User: The target is the Rho termination factor N-terminal domain-containing protein from unclassified Cellulosilyticum.

Target sequence: MIIKALAKISIRQNGEIVTYVNGQEFEVSEEDAKRLIVLKVAENLDEANHNGQDNNNGYQDGDGYLSVKELEKMKKQDLVDYANTIGLELDFATKQPDLVHAITDYIEELNDDQL

Starting antibody Fv, heavy chain (HC) and light chain (LC), each numbered sequentially: VH: DVQLQESGPSLVKPSQTLSLTCSVTGDSVSDRDWSWIRKFPGNRLEYMGFVDYQGQAYYNPSLKSRISITRDTSKNQYYLDLNSVTTEDTATYYCANDYGDYWGQGTLVTVSA VL: DIVLTQSPATLSVTPGNSVSLSCRASQSIRSYLHWYQQKSHESPRLLIKYATTLESGIPSRFSGSGSGTDFTLSINSVETEDFGMYFCQQSRTTSDTFGGGTKLEIK

Advisor: All structures and binding outcomes here are predictions from modeled complexes, not measurements.

User: What happens with HC D98N and LC D96K?

Advisor: This variant ranks worse than the starting design, which remains the parent. Both aspartates, in CDR-H3 and CDR-L3, form salt bridges with target K95, and without them the model cannot place the antibody reliably. Neutralizing one and reversing the other probably makes the site inhospitable to lysine, though their effects cannot be separated.

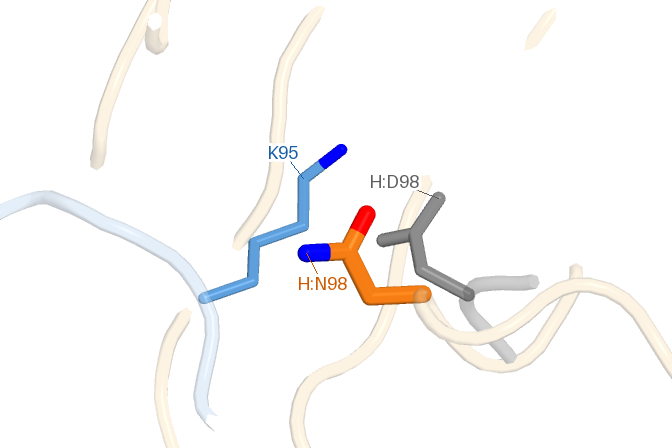
HC D98N near target K95, overlaid on the parent's pose, with the old side chain gray, the new one orange and target residues blue. In every panel, a dashed line is a polar contact in that particular model; some don't hold up in repeat predictions, and the text doesn't count them.

User: What about HC D33S with LC S91R?

Advisor: The pair is predicted to be deleterious and is dropped. In the parent, HC D33 in CDR-H1 lies against target K95 and hydrogen-bonds to the Q96 backbone, while LC S91 in CDR-L3 hydrogen-bonds to target D98. The variant's binding mode is uncertain. Either the lost acid or the bulky arginine could be responsible.

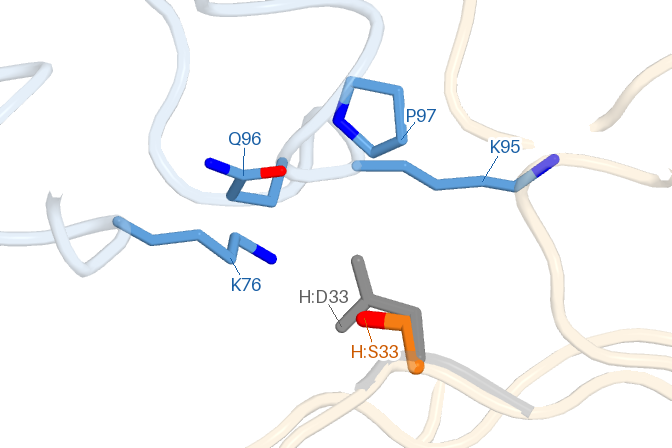
HC D33S overlaid on the parent's pose, with target K76, K95, Q96 and P97.

User: How does HC Y99K fare?

Advisor: It outperforms the parent in silico and replaces it. The CDR-H3 tyrosine touches target K95, P97 and D98, hydrogen-bonding to K95 and D98; lysine keeps only the P97 contact. HC R32 gains a hydrogen bond to target Q96, but other contacts with K95 disappear, including the HC D98 salt bridge. The contacts do not explain the gain.

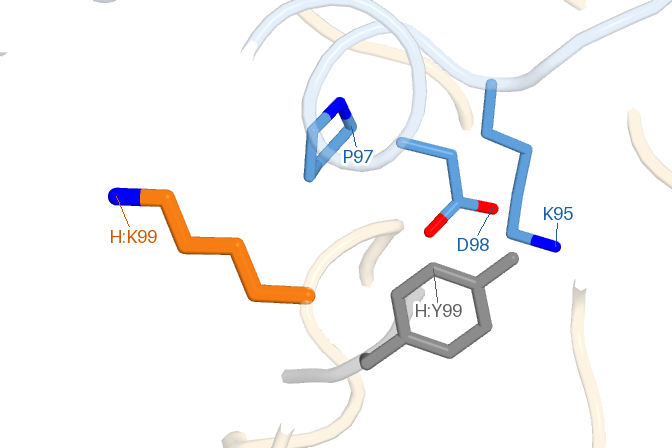
HC Y99K with target K95, P97 and D98.

User: And LC Y50I?

Advisor: By the model, it is far less likely to bind, so the tyrosine stays. This CDR-L2 residue hydrogen-bonds to target D98 and the backbone of P97 and D98, and rests against H101. Isoleucine has neither hydroxyl nor ring, which plausibly explains why no dependable pose emerges.

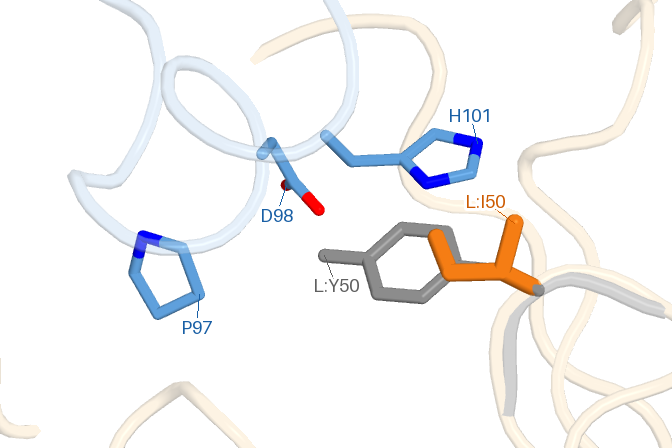
LC Y50I overlaid on the parent's pose, with target P97, D98 and H101.

User: What does LC Y32F do?

Advisor: It is expected to enhance affinity and is carried forward. In CDR-L1, phenylalanine keeps the tyrosine's packing against target D98, H101 and A102, giving up the hydrogen bond to the A102 backbone. HC D31 also gains a backbone hydrogen bond with target K75. The ring seems to be what this helix needs here.

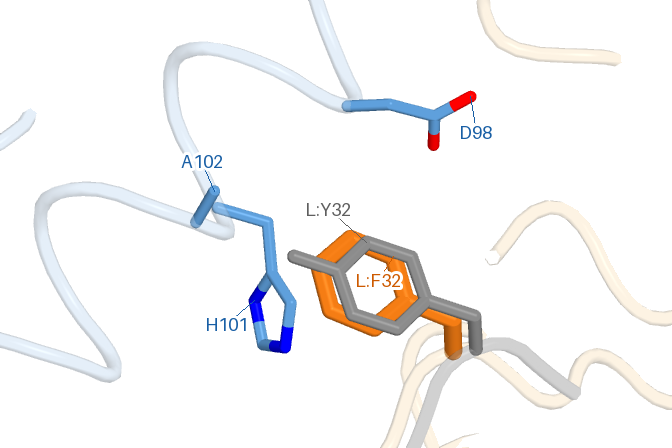
LC Y32F with target D98, H101 and A102.

User: How about LC T94I?

Advisor: It ranks worse, and threonine is kept. That CDR-L3 threonine sits against target A93, whereas isoleucine makes no lasting contact. A larger, purely hydrophobic side chain may fit poorly beside this loop.

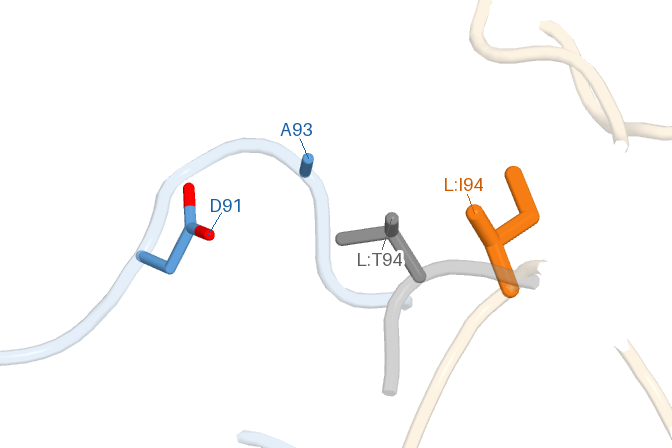
LC T94I with target D91 and A93.

User: What comes of HC Y53D/Q54I?

Advisor: The model finds this variant more likely to bind, making it the new parent. In CDR-H2, aspartate only grazes target K75 and K76, where tyrosine packed, while isoleucine reaches target F92, which glutamine did not. Hydrogen bonds from HC D31 and R32 are lost. An acid near lysines and an added hydrophobic contact could each help, but neither is isolated.

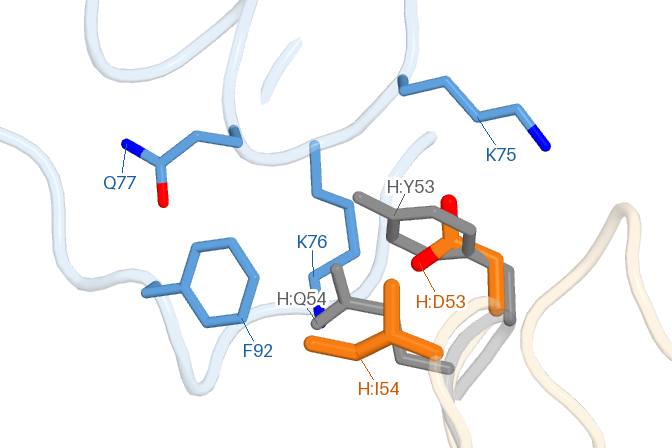
HC Y53D/Q54I with target K75, K76, Q77 and F92.

User: What about LC T94Q?

Advisor: It is predicted to be neutral, so the parent stands. Glutamine only brushes target A93, and HC Y58 takes over from HC I54 against target F92. Close packing on A93 thus looks dispensable here, and a polar residue seems better tolerated than isoleucine.

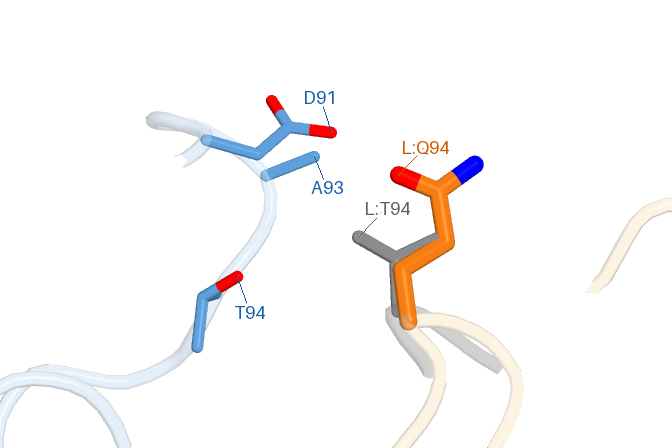
LC T94Q with target D91, A93 and T94.

User: And HC D33N/I54L with LC R30N/Y50I?

Advisor: This combination ranks far worse and is discarded. No reliable complex is modeled. The changes remove the charges pairing HC D33 with target K76 and LC R30 with target D105 and E109, alter the side chain against target F92, and eliminate the LC Y50 hydrogen bonds. LC Y50I was very damaging alone, so it may suffice to explain this.

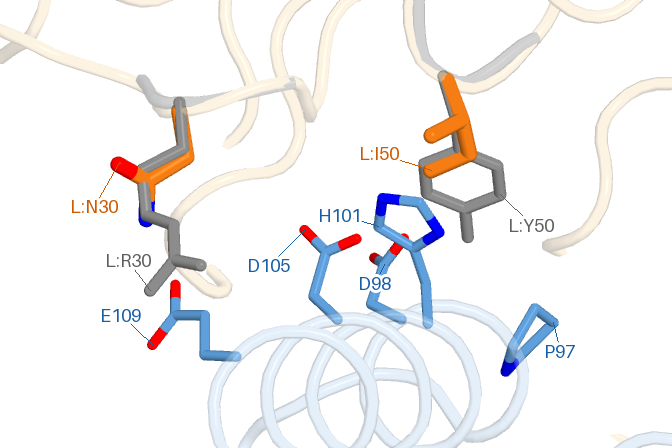
LC R30N/Y50I overlaid on the parent's pose, with target P97, D98, H101, D105 and E109.

User: How does HC F50K compare?

Advisor: It underperforms in silico and is not kept. The CDR-H2 phenylalanine lies against target T94 and K95. Lysine hydrogen-bonds to the target A93 backbone but brings a positive charge close to K76, and HC D33 loses its bond to the target Q96 backbone. Repulsion probably outweighs the new bond.

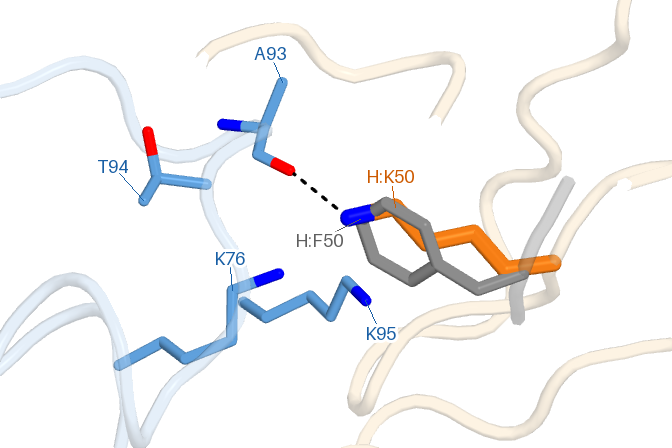
HC F50K with target K76, A93, T94 and K95.

User: What about HC D31E/F50H/G100S with LC S95P?

Advisor: The set is predicted to be beneficial and becomes the parent. HC E31 preserves the aspartate's salt bridge with target K75. HC H50 stays against target K95 and hydrogen-bonds to the A93 backbone, plausibly without lysine's charge penalty. HC 100 and LC 95 make no persistent target contact before or after. HC Y58 replaces HC I54 against target F92, and LC T94 leaves target A93. No single change can be credited.

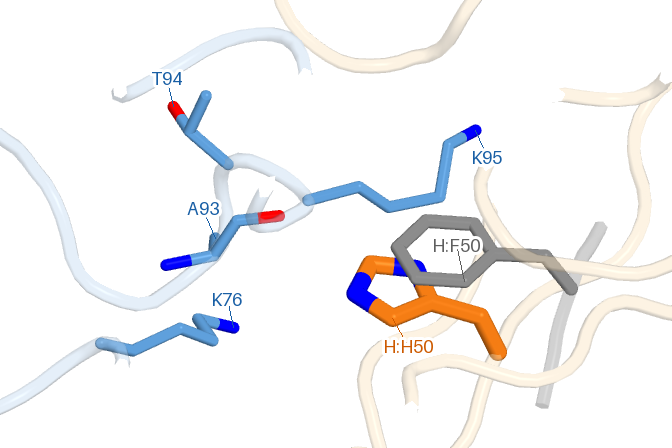
HC F50H with target K76, A93, T94 and K95.

User: What happens with HC H50F/I54Q/Y58F and LC S31K?

Advisor: These changes are expected to reduce affinity and are left out. HC F50 packs along target A93 to K95 but cannot make the backbone hydrogen bond. HC Q54 loses the contact that isoleucine now has with target R12, while HC F58 still covers target F92 and A93. LC K31 gives up serine's hydrogen bond to target H101, and the salt bridge between HC D33 and target K76 goes too. Any of these losses may contribute.

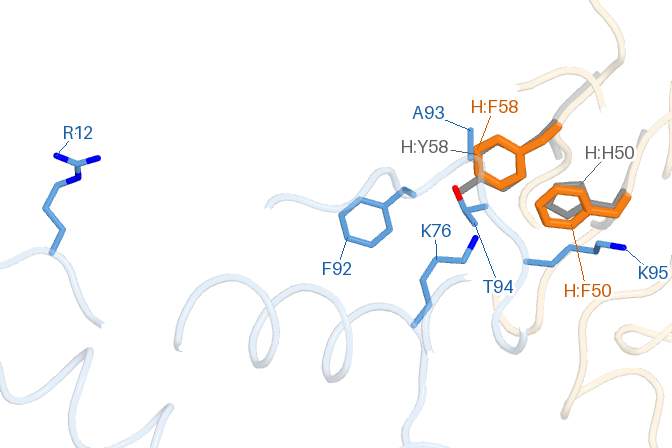
HC H50F/Y58F with target R12, K76, F92, A93, T94 and K95.

User: And HC D52M/Q56L/D98Y with LC Y50E?

Advisor: The variant is much less likely to bind, by the model, and the parent holds. Its pose is unresolved. In the parent, HC D52 forms salt bridges with target R12 and K76, HC Q56 skims target R12 and G15, and HC D98 touches target P97. Methionine cannot pair with those charges, and LC E50 would put an acid beside target D98. Both are plausible causes.

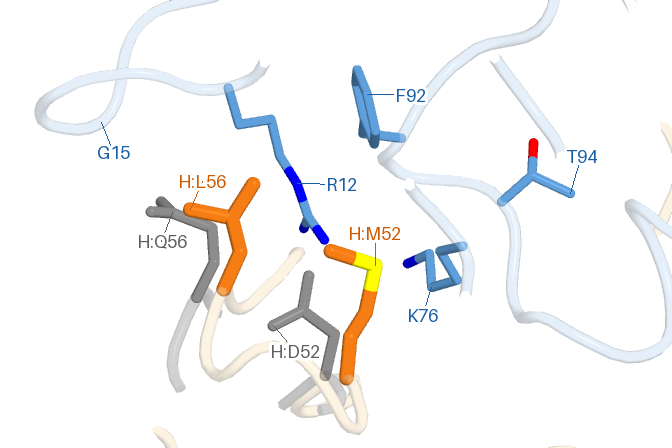
HC D52M/Q56L overlaid on the parent's pose, with target R12, G15, K76, F92 and T94.

User: How does HC D53K/I54H do?

Advisor: It ranks far worse and is set aside. HC D53 has a salt bridge with target R12 and HC I54 leans on the same arginine; lysine instead grazes target M74, and histidine moves to K75. Salt bridges from HC E31 to target K75 and HC D52 to target K76 also vanish, despite new contacts from HC H50 and LC T94. Charge reversal facing this basic patch is the likeliest cause, though it is not isolated.

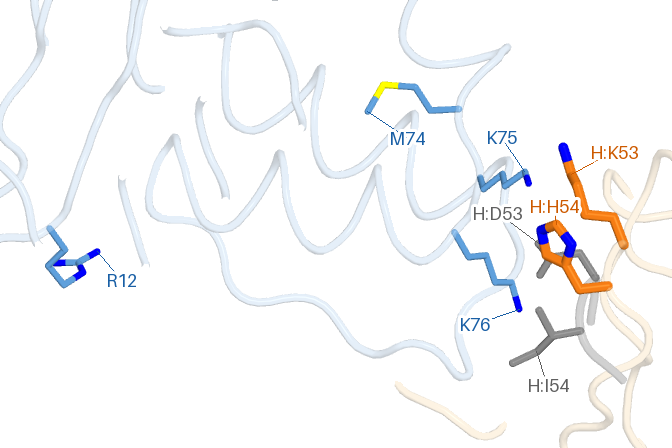
HC D53K/I54H with target R12, M74, K75 and K76.

User: What does HC D33N do alone?

Advisor: It is predicted to be deleterious, so aspartate stays. Asparagine retains the hydrogen bond to the target Q96 backbone but loses the K76 salt bridge and the K95 contact. HC H50 also switches its hydrogen bond from target A93 to K76. Since the two side chains are similar in shape, the charge appears to matter.

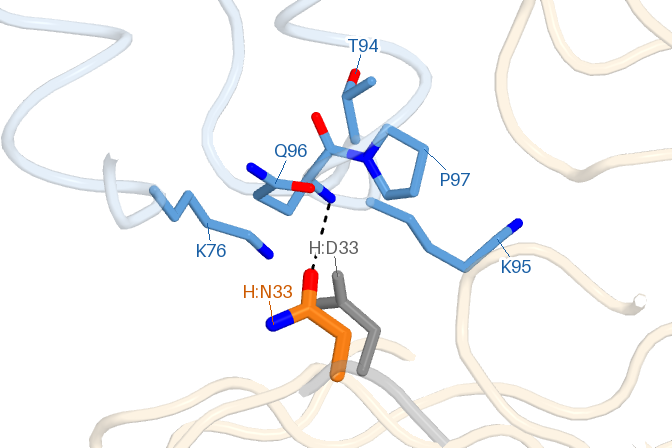
HC D33N with target K76, T94, K95, Q96 and P97.

User: And HC I54R?

Advisor: It ranks about the same, leaving the parent in place. Arginine lies against target F92 rather than R12. This position seems tolerant, even of positive charge, which points toward HC D53K as the main problem in the earlier pair.

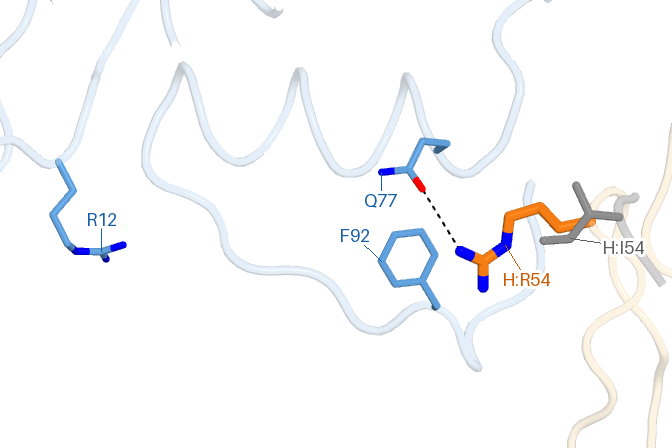
HC I54R with target R12, Q77 and F92.

User: What about HC D33E/H50F?

Advisor: The pair performs on a par with the parent in silico and is not adopted. HC E33 keeps the salt bridge to target K76, the K95 contact and the Q96 backbone bond, and adds packing on Q96. HC F50 trades its hydrogen bond to target A93 for packing, while HC D52 loses its salt bridge to target K76. Either acid seems workable at HC 33, and histidine at HC 50 is not essential in this setting.

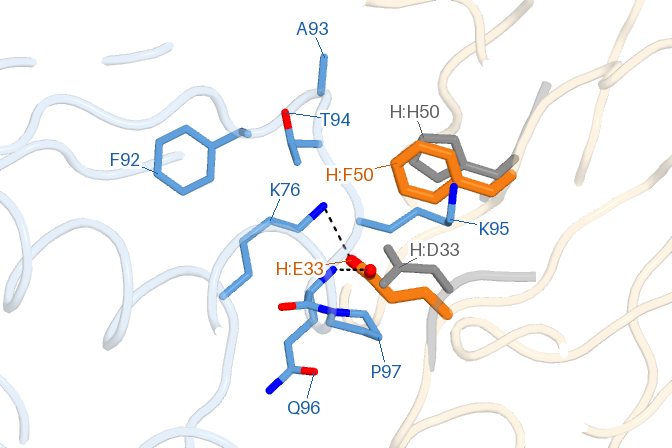
HC D33E/H50F with target K76, F92, A93, T94, K95, Q96 and P97.

User: Which design is best overall?

Advisor: The one carrying HC D31E/F50H/Y53D/Q54I/Y99K/G100S and LC Y32F/S95P. It ranks far better than the start, with a confidently modeled interface.

Its sequence is: VH: DVQLQESGPSLVKPSQTLSLTCSVTGDSVSERDWSWIRKFPGNRLEYMGHVDDIGQAYYNPSLKSRISITRDTSKNQYYLDLNSVTTEDTATYYCANDKSDYWGQGTLVTVSA VL: DIVLTQSPATLSVTPGNSVSLSCRASQSIRSFLHWYQQKSHESPRLLIKYATTLESGIPSRFSGSGSGTDFTLSINSVETEDFGMYFCQQSRTTPDTFGGGTKLEIK

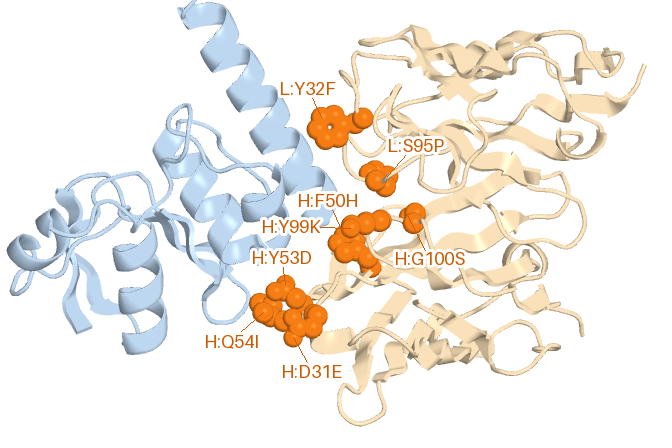
The whole final complex, with the target pale blue, the binder pale orange and side chains that differ from the start as orange spheres.

User: What does this target want from a binder?

Advisor: The predictions favor acids facing its basic residues: HC 31 toward target K75, HC 33 toward K76, HC 52 toward R12 and K76, HC 53 toward R12, and LC 96 toward K95. Of these, only the charge at HC 33 is tested alone.

Along the target helix from P97 to E109, they favor tyrosine at LC 50 for its ring and hydrogen bonds, phenylalanine at LC 32, and lysine over tyrosine at HC 99. The best design also keeps LC S31 and S91 as small hydrogen-bonding partners for target H101 and D98, and LC R30 opposite target D105 and E109, though none is varied alone.

Against the target loop from F92 to K95, rings at HC 50 and 58 fit well, while HC 54 accepts isoleucine or arginine. The predictions argue against lysine at HC 50 and probably HC 53, a neutral residue at HC 33, isoleucine at LC 94 and, most clearly, giving up LC Y50.